# Shaping a minibinder for a bacterial Clan AA aspartic protease

The target is a bacterial Clan AA aspartic protease: MGHVFAKIELSNPRRPDLDCVQVNALADTGALMLCIPEHIATQLNLEAESTREVTVADGRSMTAPYVGPIRVTFGKRFCYVGSLVIGDEVLLGAVPMEDMDLVVNAVVAASHTDG

The starting design is a helical minibinder of 73 residues: SDNEITFSFLKLVSIVRKDPEELKKIDKKYLLRLLNGILNMFKKKAAEGAFREEYERFAKKTEYMLRIVEAMQ

Structure prediction before any mutation:
């Protein structure tokens, strides 16, 4: 099973004067929410509304800032979501994927089903 | 696993949204078992508290899909 990446654009809808950020996000149904690194949250001037408790890969519990709203754009699709500020990579989780109906595309993109 | 259950949920939501007739190609008893399993997992996750609203939203969508499948012939 290969990893699926989506080229997405992130923007702060409350700050349309700021440049958007384009990234390759890992589409990851193991993540519920969008996850972004701290430097992207800073670049987009995103404000923490709360903190959330999360379980990291090694099983430990930790808290992370929860920021938003963020406008996520993939091609002609978009959604508005909050995001955890955690880790070093952008993860596109189940909530934004459901909103943008991306699971069908991820299944089709799985390379072994065409070969 | 919770990841596989979430993937199945997203796939079913997409089917219902785009072409609900595709559900009739799948065994009704299998769909009911799958959807009840999905619902149970989302309700458990909502009860754990950290992302209650998000899991409750997914649970409500799952309940809607259950009603559709229950009405199939």
């Amino acid at each position: 099973m290969g990893h699926v990446f989506a080229k997405i654009e992130l923007s702060n809808p409350r700050r349309p004067d700021l440049d958007c950020v384009q990234v390759n996000a890992l589409a990851d149904t193991g993540a519920l929410m969008l996850c972004i690194p701290e430097h992207i949250a800073t670049q987009l001037n995103l404000e923490a509304e709360s903190t959330r408790e999360v379980t990291v890969a090694d099983g430990r519990s930790m808290t992370a800032p929860y920021v938003g709203p963020i406008r996520v754009t993939f091609g002609k699709r978009f959604c508005y979501v909050g995001s955890l500020v955690i880790g070093d990579e952008v993860l596109l989780g189940a909530v934004p994927m459901e909103d943008m109906d991306l699971v069908v595309n991820a299944v089709v993109a799985a390379s072994h089903t065409d070969g | 696993s919770d990841n596989e259950i979430t993937f199945s949920f997203l796939k079913l939501v997409s089917i219902v949204r785009k072409d609900p007739e595709e559900l009739k190609k799948i065994d009704k008893k299998y769909l009911l078992r799958l959807l009840n399993g999905i619902l149970n997992m989302f309700k458990k996750k909502a009860a754990e508290g950290a992302f209650r609203e998000e899991y409750e939203r997914f649970a409500k969508k799952t309940e809607y899909m259950l009603r559709i499948v229950e009405a199939m012939q």

The site on the target includes a loop carrying Thr29, Gly30, Leu32 and Met33, the strand residues Arg52, Val54 and Leu84, and a helical stretch from Ala94 to Asp99, followed by Asp101. The binder meets it with helix 1, helix 4 and the loop before helix 4.

Every structure and binding outcome here is computed rather than measured. Each step edits the current lead, the best design so far, and is compared with it.

1. What does F58Y do to a binder phenylalanine that sits against the target's Leu32, Ala94, Val95 and Glu98? It is predicted to impair binding severely, and the starting design stays. The variant cannot be placed reliably on the target. Tyrosine adds only a hydroxyl, so this largely nonpolar spot probably lacks the room or a hydrogen-bond partner for it.

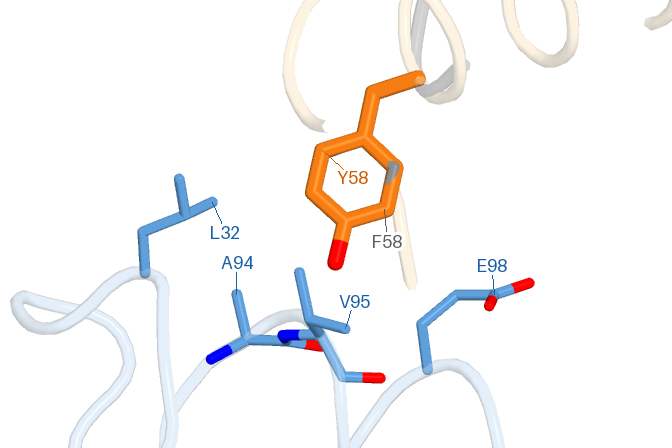
F58Y overlaid on the earlier pose near target Leu32, Ala94, Val95 and Glu98, with the old side chain gray, the new one orange and target residues blue. These views use one predicted model apiece and draw its polar contacts as dashes; some don't hold up in repeat predictions, and the text doesn't count them.

2. How does K11L fare, given that Lys11 in binder helix 1 only grazes target Val103? The edit is predicted to impair binding and is dropped. No dependable bound arrangement emerges, and so faint an original contact does not explain why.

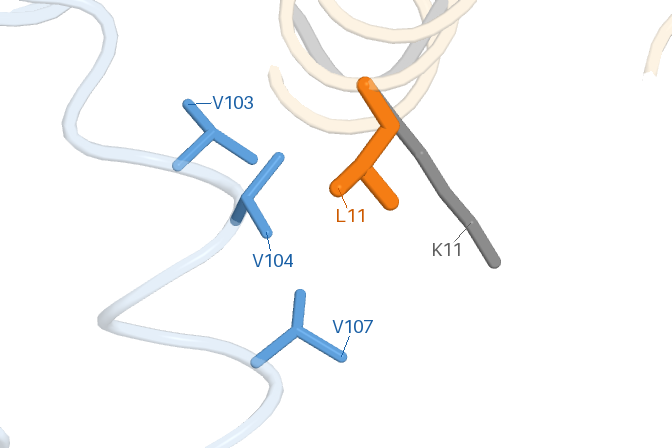
K11L on the earlier pose, beside target Val103, Val104 and Val107.

3. What if K18Y, at a lysine brushing target Asp101, accompanies F58L, at the ring lying against target Leu32 and Val95? Together they are predicted to impair binding, so neither is kept. The new contacts are uncertain. Leucine may fill the ring's space incompletely, though the tyrosine could also be responsible.

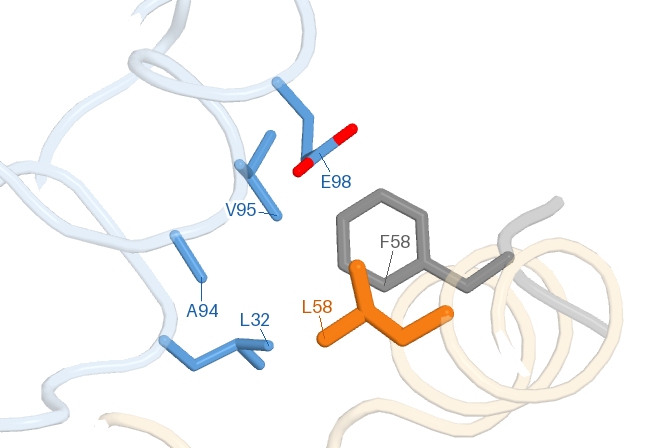
F58L among target Leu32, Ala94, Val95 and Glu98.

4. What about F58R at that same ring, with A50D at a loop alanine that skims target Arg52 and Glu53? This pair is predicted to impair binding greatly and is discarded. The binder has no convincing placement. Burying arginine's charge among nonpolar side chains is a plausible cause, but its effect cannot be separated from the aspartate's.

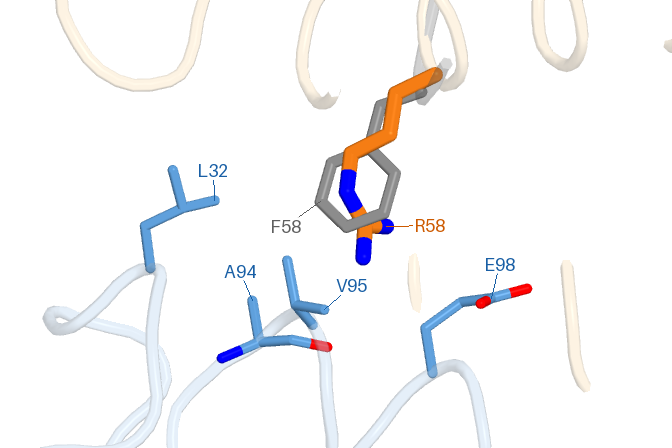
F58R on the earlier pose, with target Leu32, Ala94, Val95 and Glu98.

5. What happens when N3H, K18E, E54V and Y55T arrive together? Binder Asn3 hydrogen-bonds to target Thr29 and the Gly30 backbone, Lys18 lies near target Asp101, Glu54 rests on target Met33 and Val95, and Tyr55 on target Leu32. The set is predicted to impair binding sharply and is left behind. With no trustworthy structure, the cause is open: lost packing and repulsion between the new glutamate and target Asp101 are both possible.

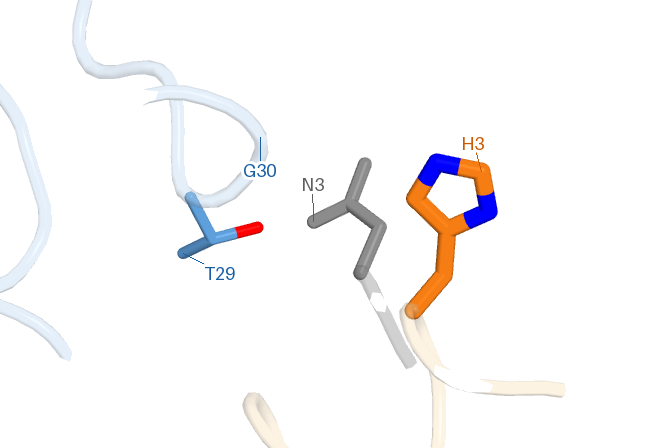
N3H on the earlier pose, next to target Thr29 and Gly30.

6. Does L32R matter, when the binder's own Leu32, in helix 3, has no lasting contact with the target? Predicted binding is essentially unchanged, and the current lead stands. The arginine also stays clear of the target, which probably explains the tolerance, although binder Asn3 loses its hydrogen bond to target Thr29.

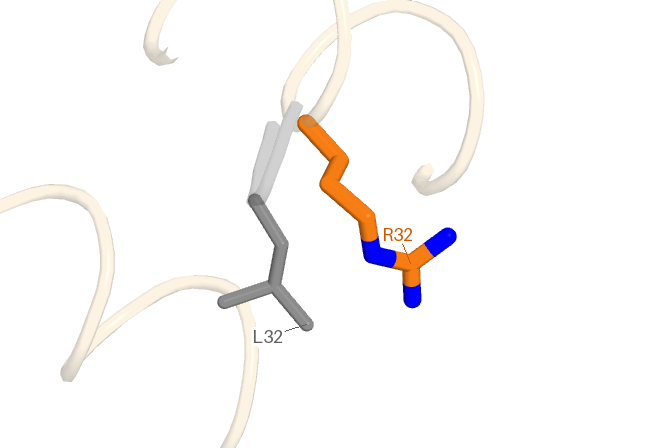
L32R on the binder, with no target residue close enough to draw.

7. How does N3D affect the asparagine that hydrogen-bonds to target Thr29 and Gly30? This edit is predicted to impair binding and is not retained. Where the variant sits is unclear. Aspartate has nearly the same shape but adds a negative charge and lacks the amide's hydrogen-bond donor, so it may be an awkward neighbor for this loop, which also carries target Asp28.

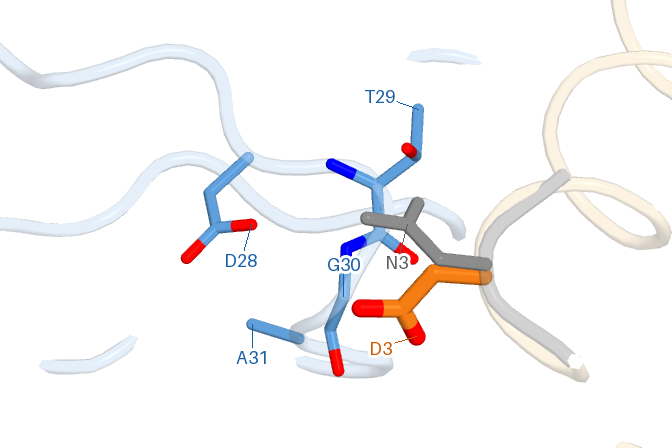
N3D on the earlier pose, by target Asp28, Thr29, Gly30 and Ala31.

8. What comes of L10Y, where binder Leu10 nestles against target Ala94, Met97 and Glu98? Tyrosine is predicted to impair binding, so leucine stays. The complex is too uncertain to show new contacts, but a rigid ring with a polar tip may be too long for this space.

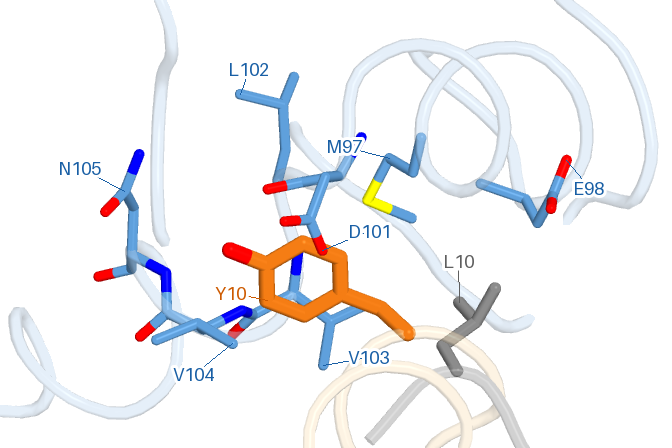
L10Y on the earlier pose, with target residues including Met97, Glu98 and Asp101.

9. What do K18N and K61R do, when binder Lys18 hardly reaches target Asp101 and Lys61 forms a salt bridge with target Glu98? They are predicted to improve binding, and this variant becomes the current lead. Asn18 hydrogen-bonds to Asp101 and Arg61 keeps the bridge to Glu98, while binder Asn3 loses its hydrogen bonds to the target loop. The new bond to Asp101 may help, but neither edit is tested alone.

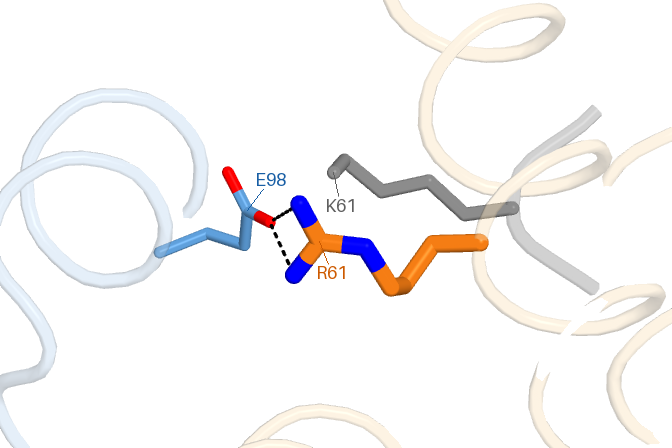
K61R beside target Glu98.

10. What is the effect of F7A, which removes a binder ring that now leans on target Val104 and Ala106? The edit is predicted to improve binding and is carried forward. Ala7 just brushes target Thr29, and binder Asn3 regains its hydrogen bond to the target's Gly30 backbone. A small side chain may let helix 1 settle more comfortably against the loop.

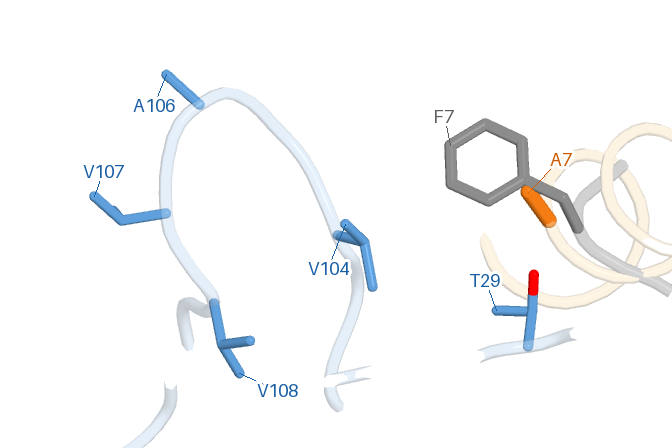
F7A with target Thr29, Val104, Ala106, Val107 and Val108.

11. How does the interface respond to R17Y? Binder Arg17 forms salt bridges with target Glu98 and Asp101 and hydrogen-bonds to the Glu98 backbone. Replacing it is predicted to impair binding heavily, so the arginine remains. No reliable complex is found, probably because a neutral ring cannot stand in for a positive group paired with neighboring acids.

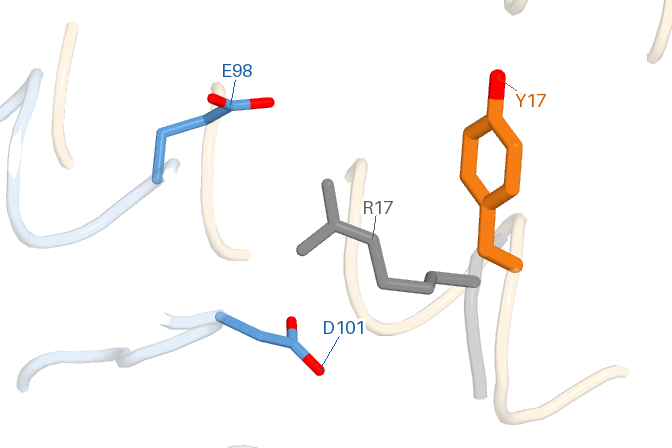
R17Y on the earlier pose, facing target Glu98 and Asp101.

12. Does A50T change anything, with binder Ala50 now resting on target Glu53? Predicted binding stays about level, and the edit is not adopted. Threonine touches Glu53 only lightly, and binder Asn3 loses its bond to target Gly30. The added hydroxyl apparently finds no useful partner.

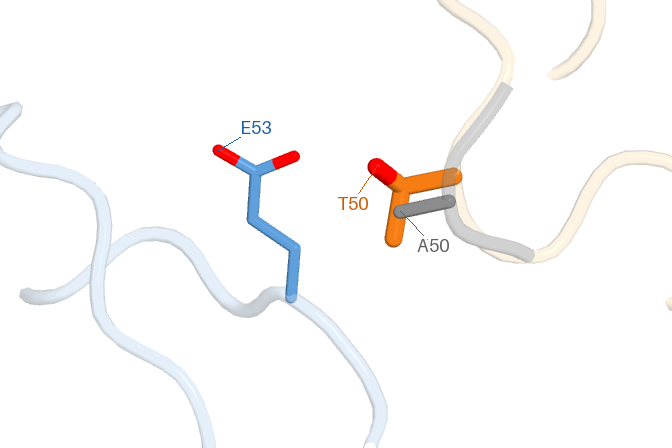
A50T next to target Glu53.

13. What follows from N3G, which strips away the side chain at a position that hydrogen-bonds to target Gly30 and, through its own backbone, to target Thr29? Glycine is predicted to improve binding and joins the current lead. The Gly30 contacts disappear, but the backbone bond to Thr29 survives, and binder Ala7 now sits against Thr29. A closer fit may be worth more than the lost bond.

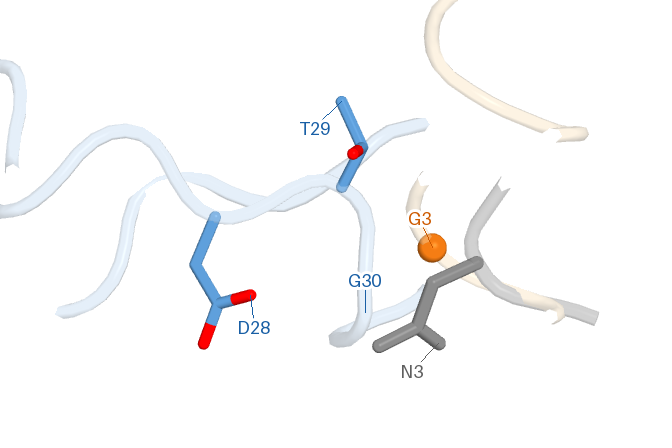
N3G alongside target Asp28, Thr29 and Gly30.

14. How does F9K play out, where binder Phe9 lies against target Glu98? It is predicted to impair binding strongly and is rejected. The variant has no well-defined position on the target. Although lysine could in principle pair with glutamate, the ring's packing, perhaps also within the binder, seems to matter more.

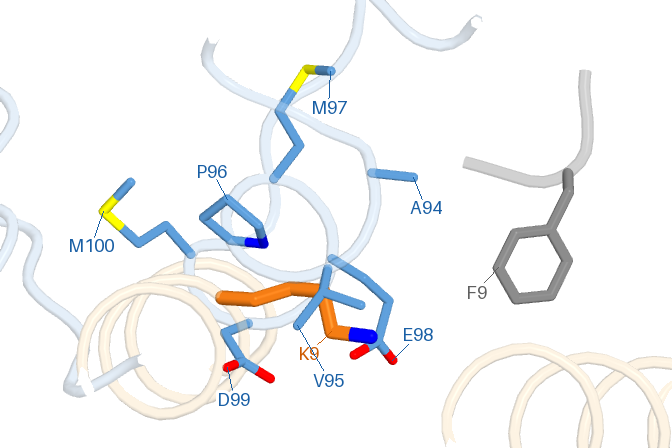
F9K on the earlier pose, along target Ala94 through Met100.

15. What of K25R and D27F, in binder helix 2 and the following loop, where neither original residue steadily touches the target? The pair is predicted to impair binding by a wide margin, leaving the current lead in place. The bound structure is uncertain, and the original contacts offer no explanation.

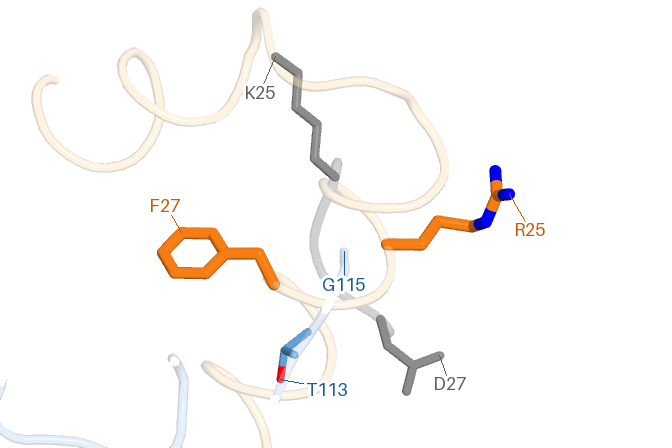
D27F and K25R on the earlier pose, with target Thr113 and Gly115.

16. How do A7L and D27Y fare, with binder Ala7 against target Thr29 and Asp27 making no regular contact? They are predicted to impair binding severely, and both are dropped. No credible placement results. Leucine may bring back crowding that F7A seemed to relieve, but this step and the previous one both put a ring at position 27, so that edit is also suspect.

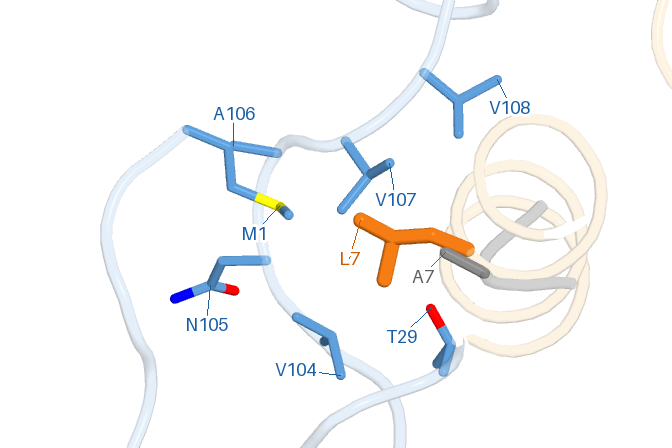
A7L on the earlier pose, with target residues including Thr29, Val104 and Ala106.

17. What results from combining E4R, V13S, K25R and E54D? Binder Glu4 and Lys25 have no persistent target contacts, Val13 grazes target Glu98, and Glu54 lies against target Leu32, Met33 and Val95 while forming a salt bridge with target Arg52. The combination is predicted to improve binding and becomes the current lead. Binder Ser13 now hydrogen-bonds to Glu98, and Ser14 to target Asp101, while Asp54 retains only Val95. Binder Arg17 loses its bond to the Glu98 backbone, and Arg57 its bridge to Glu98. Serine hydroxyls suit these acids and may drive the gain, though no edit is isolated.

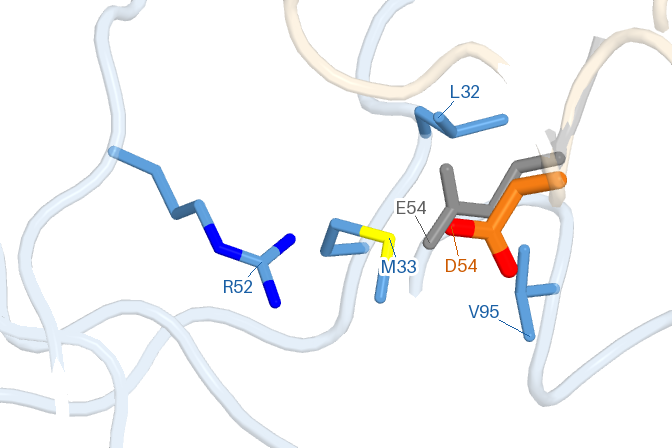
E54D with target Leu32, Met33, Arg52 and Val95.

18. What happens with F9H and F51L, when binder Phe9 contacts target Glu98 and Phe51 spans target Leu32, Met33, Arg52 and Leu84? These edits are predicted to impair binding greatly, so both phenylalanines stay. The new contacts cannot be read with confidence. Each replacement offers less nonpolar surface, and either could account for the loss.

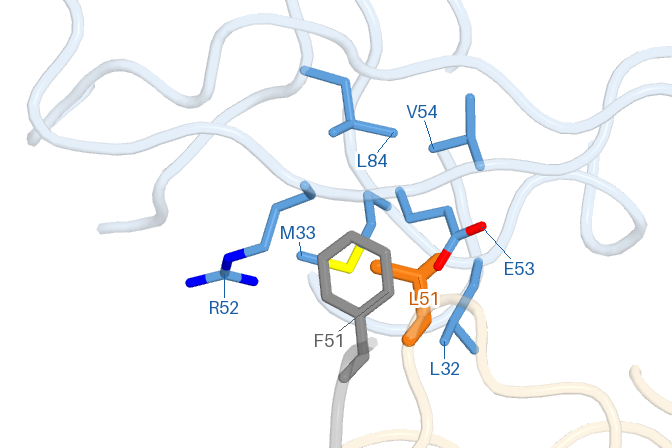
F51L with target residues including Leu32, Met33, Arg52 and Leu84.

19. Where do T6I, E48A, D54E and E70D take the design? Binder Thr6 rests on target Thr29 and Asp54 on target Val95, while Glu48 and Glu70 make no consistent target contact. Predicted binding is much the same, and the current lead is kept. Ile6 still meets Thr29, Glu54 reaches target Met33 as well as Val95, and binder Phe51 picks up target Val54. Ala48 and Asp70 remain uninvolved. Either acid seems acceptable at position 54, unless the other edits mask a difference.

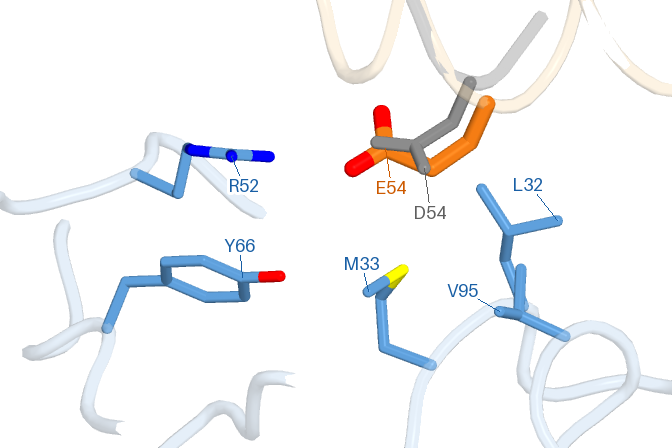
D54E with target Leu32, Met33, Arg52, Tyr66 and Val95.

The best design overall comes from step 17. It carries N3G, E4R, F7A, V13S, K18N, K25R, E54D and K61R, has a confidently modelled interface, and is predicted to bind far better than the start.

Its sequence is: SDGRITASFLKLSSIVRNDPEELKRIDKKYLLRLLNGILNMFKKKAAEGAFREDYERFAKRTEYMLRIVEAMQ

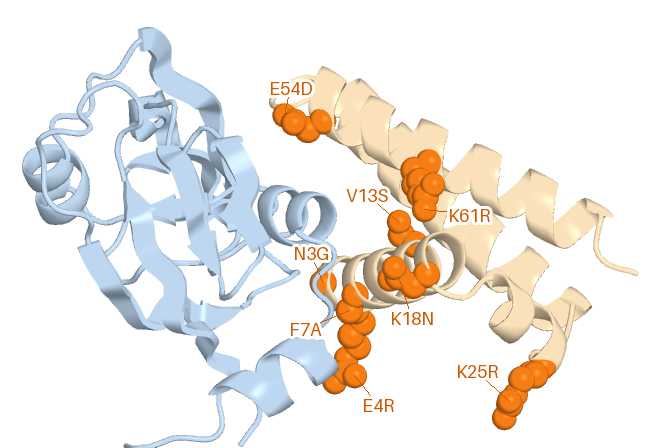
The final complex, with the target pale blue, the binder pale orange and side chains that differ from the start as orange spheres.

The predictions favor a binder that covers the target's nonpolar patch with phenylalanines. Binder Phe58 fits against target Leu32, Ala94, Val95 and Glu98, and Phe51 against target Leu32, Met33, Arg52 and Leu84. The evidence is firmer for Phe58, where even an added hydroxyl is costly. Binder Asp54 and Tyr55 add packing nearby, and along the target helix the predictions prefer binder Phe9 and Leu10 to the replacements tried.

At the target's Glu98 and Asp101, they favor positive charge and hydrogen-bond donors. Binder Arg17 has the clearest support, accompanied by Ser13, Ser14 and Asn18, while Arg57 pairs with target Asp99 in the final model. Near target Thr29, they favor small residues, with glycine at binder position 3 and alanine at 7.

The choices to avoid are an acid at binder position 3, bulk at 7, lysine at 9, tyrosine at 10 or 17, and polar groups at 58. Aromatic residues at 27 also deserve caution, although they appear only alongside other edits.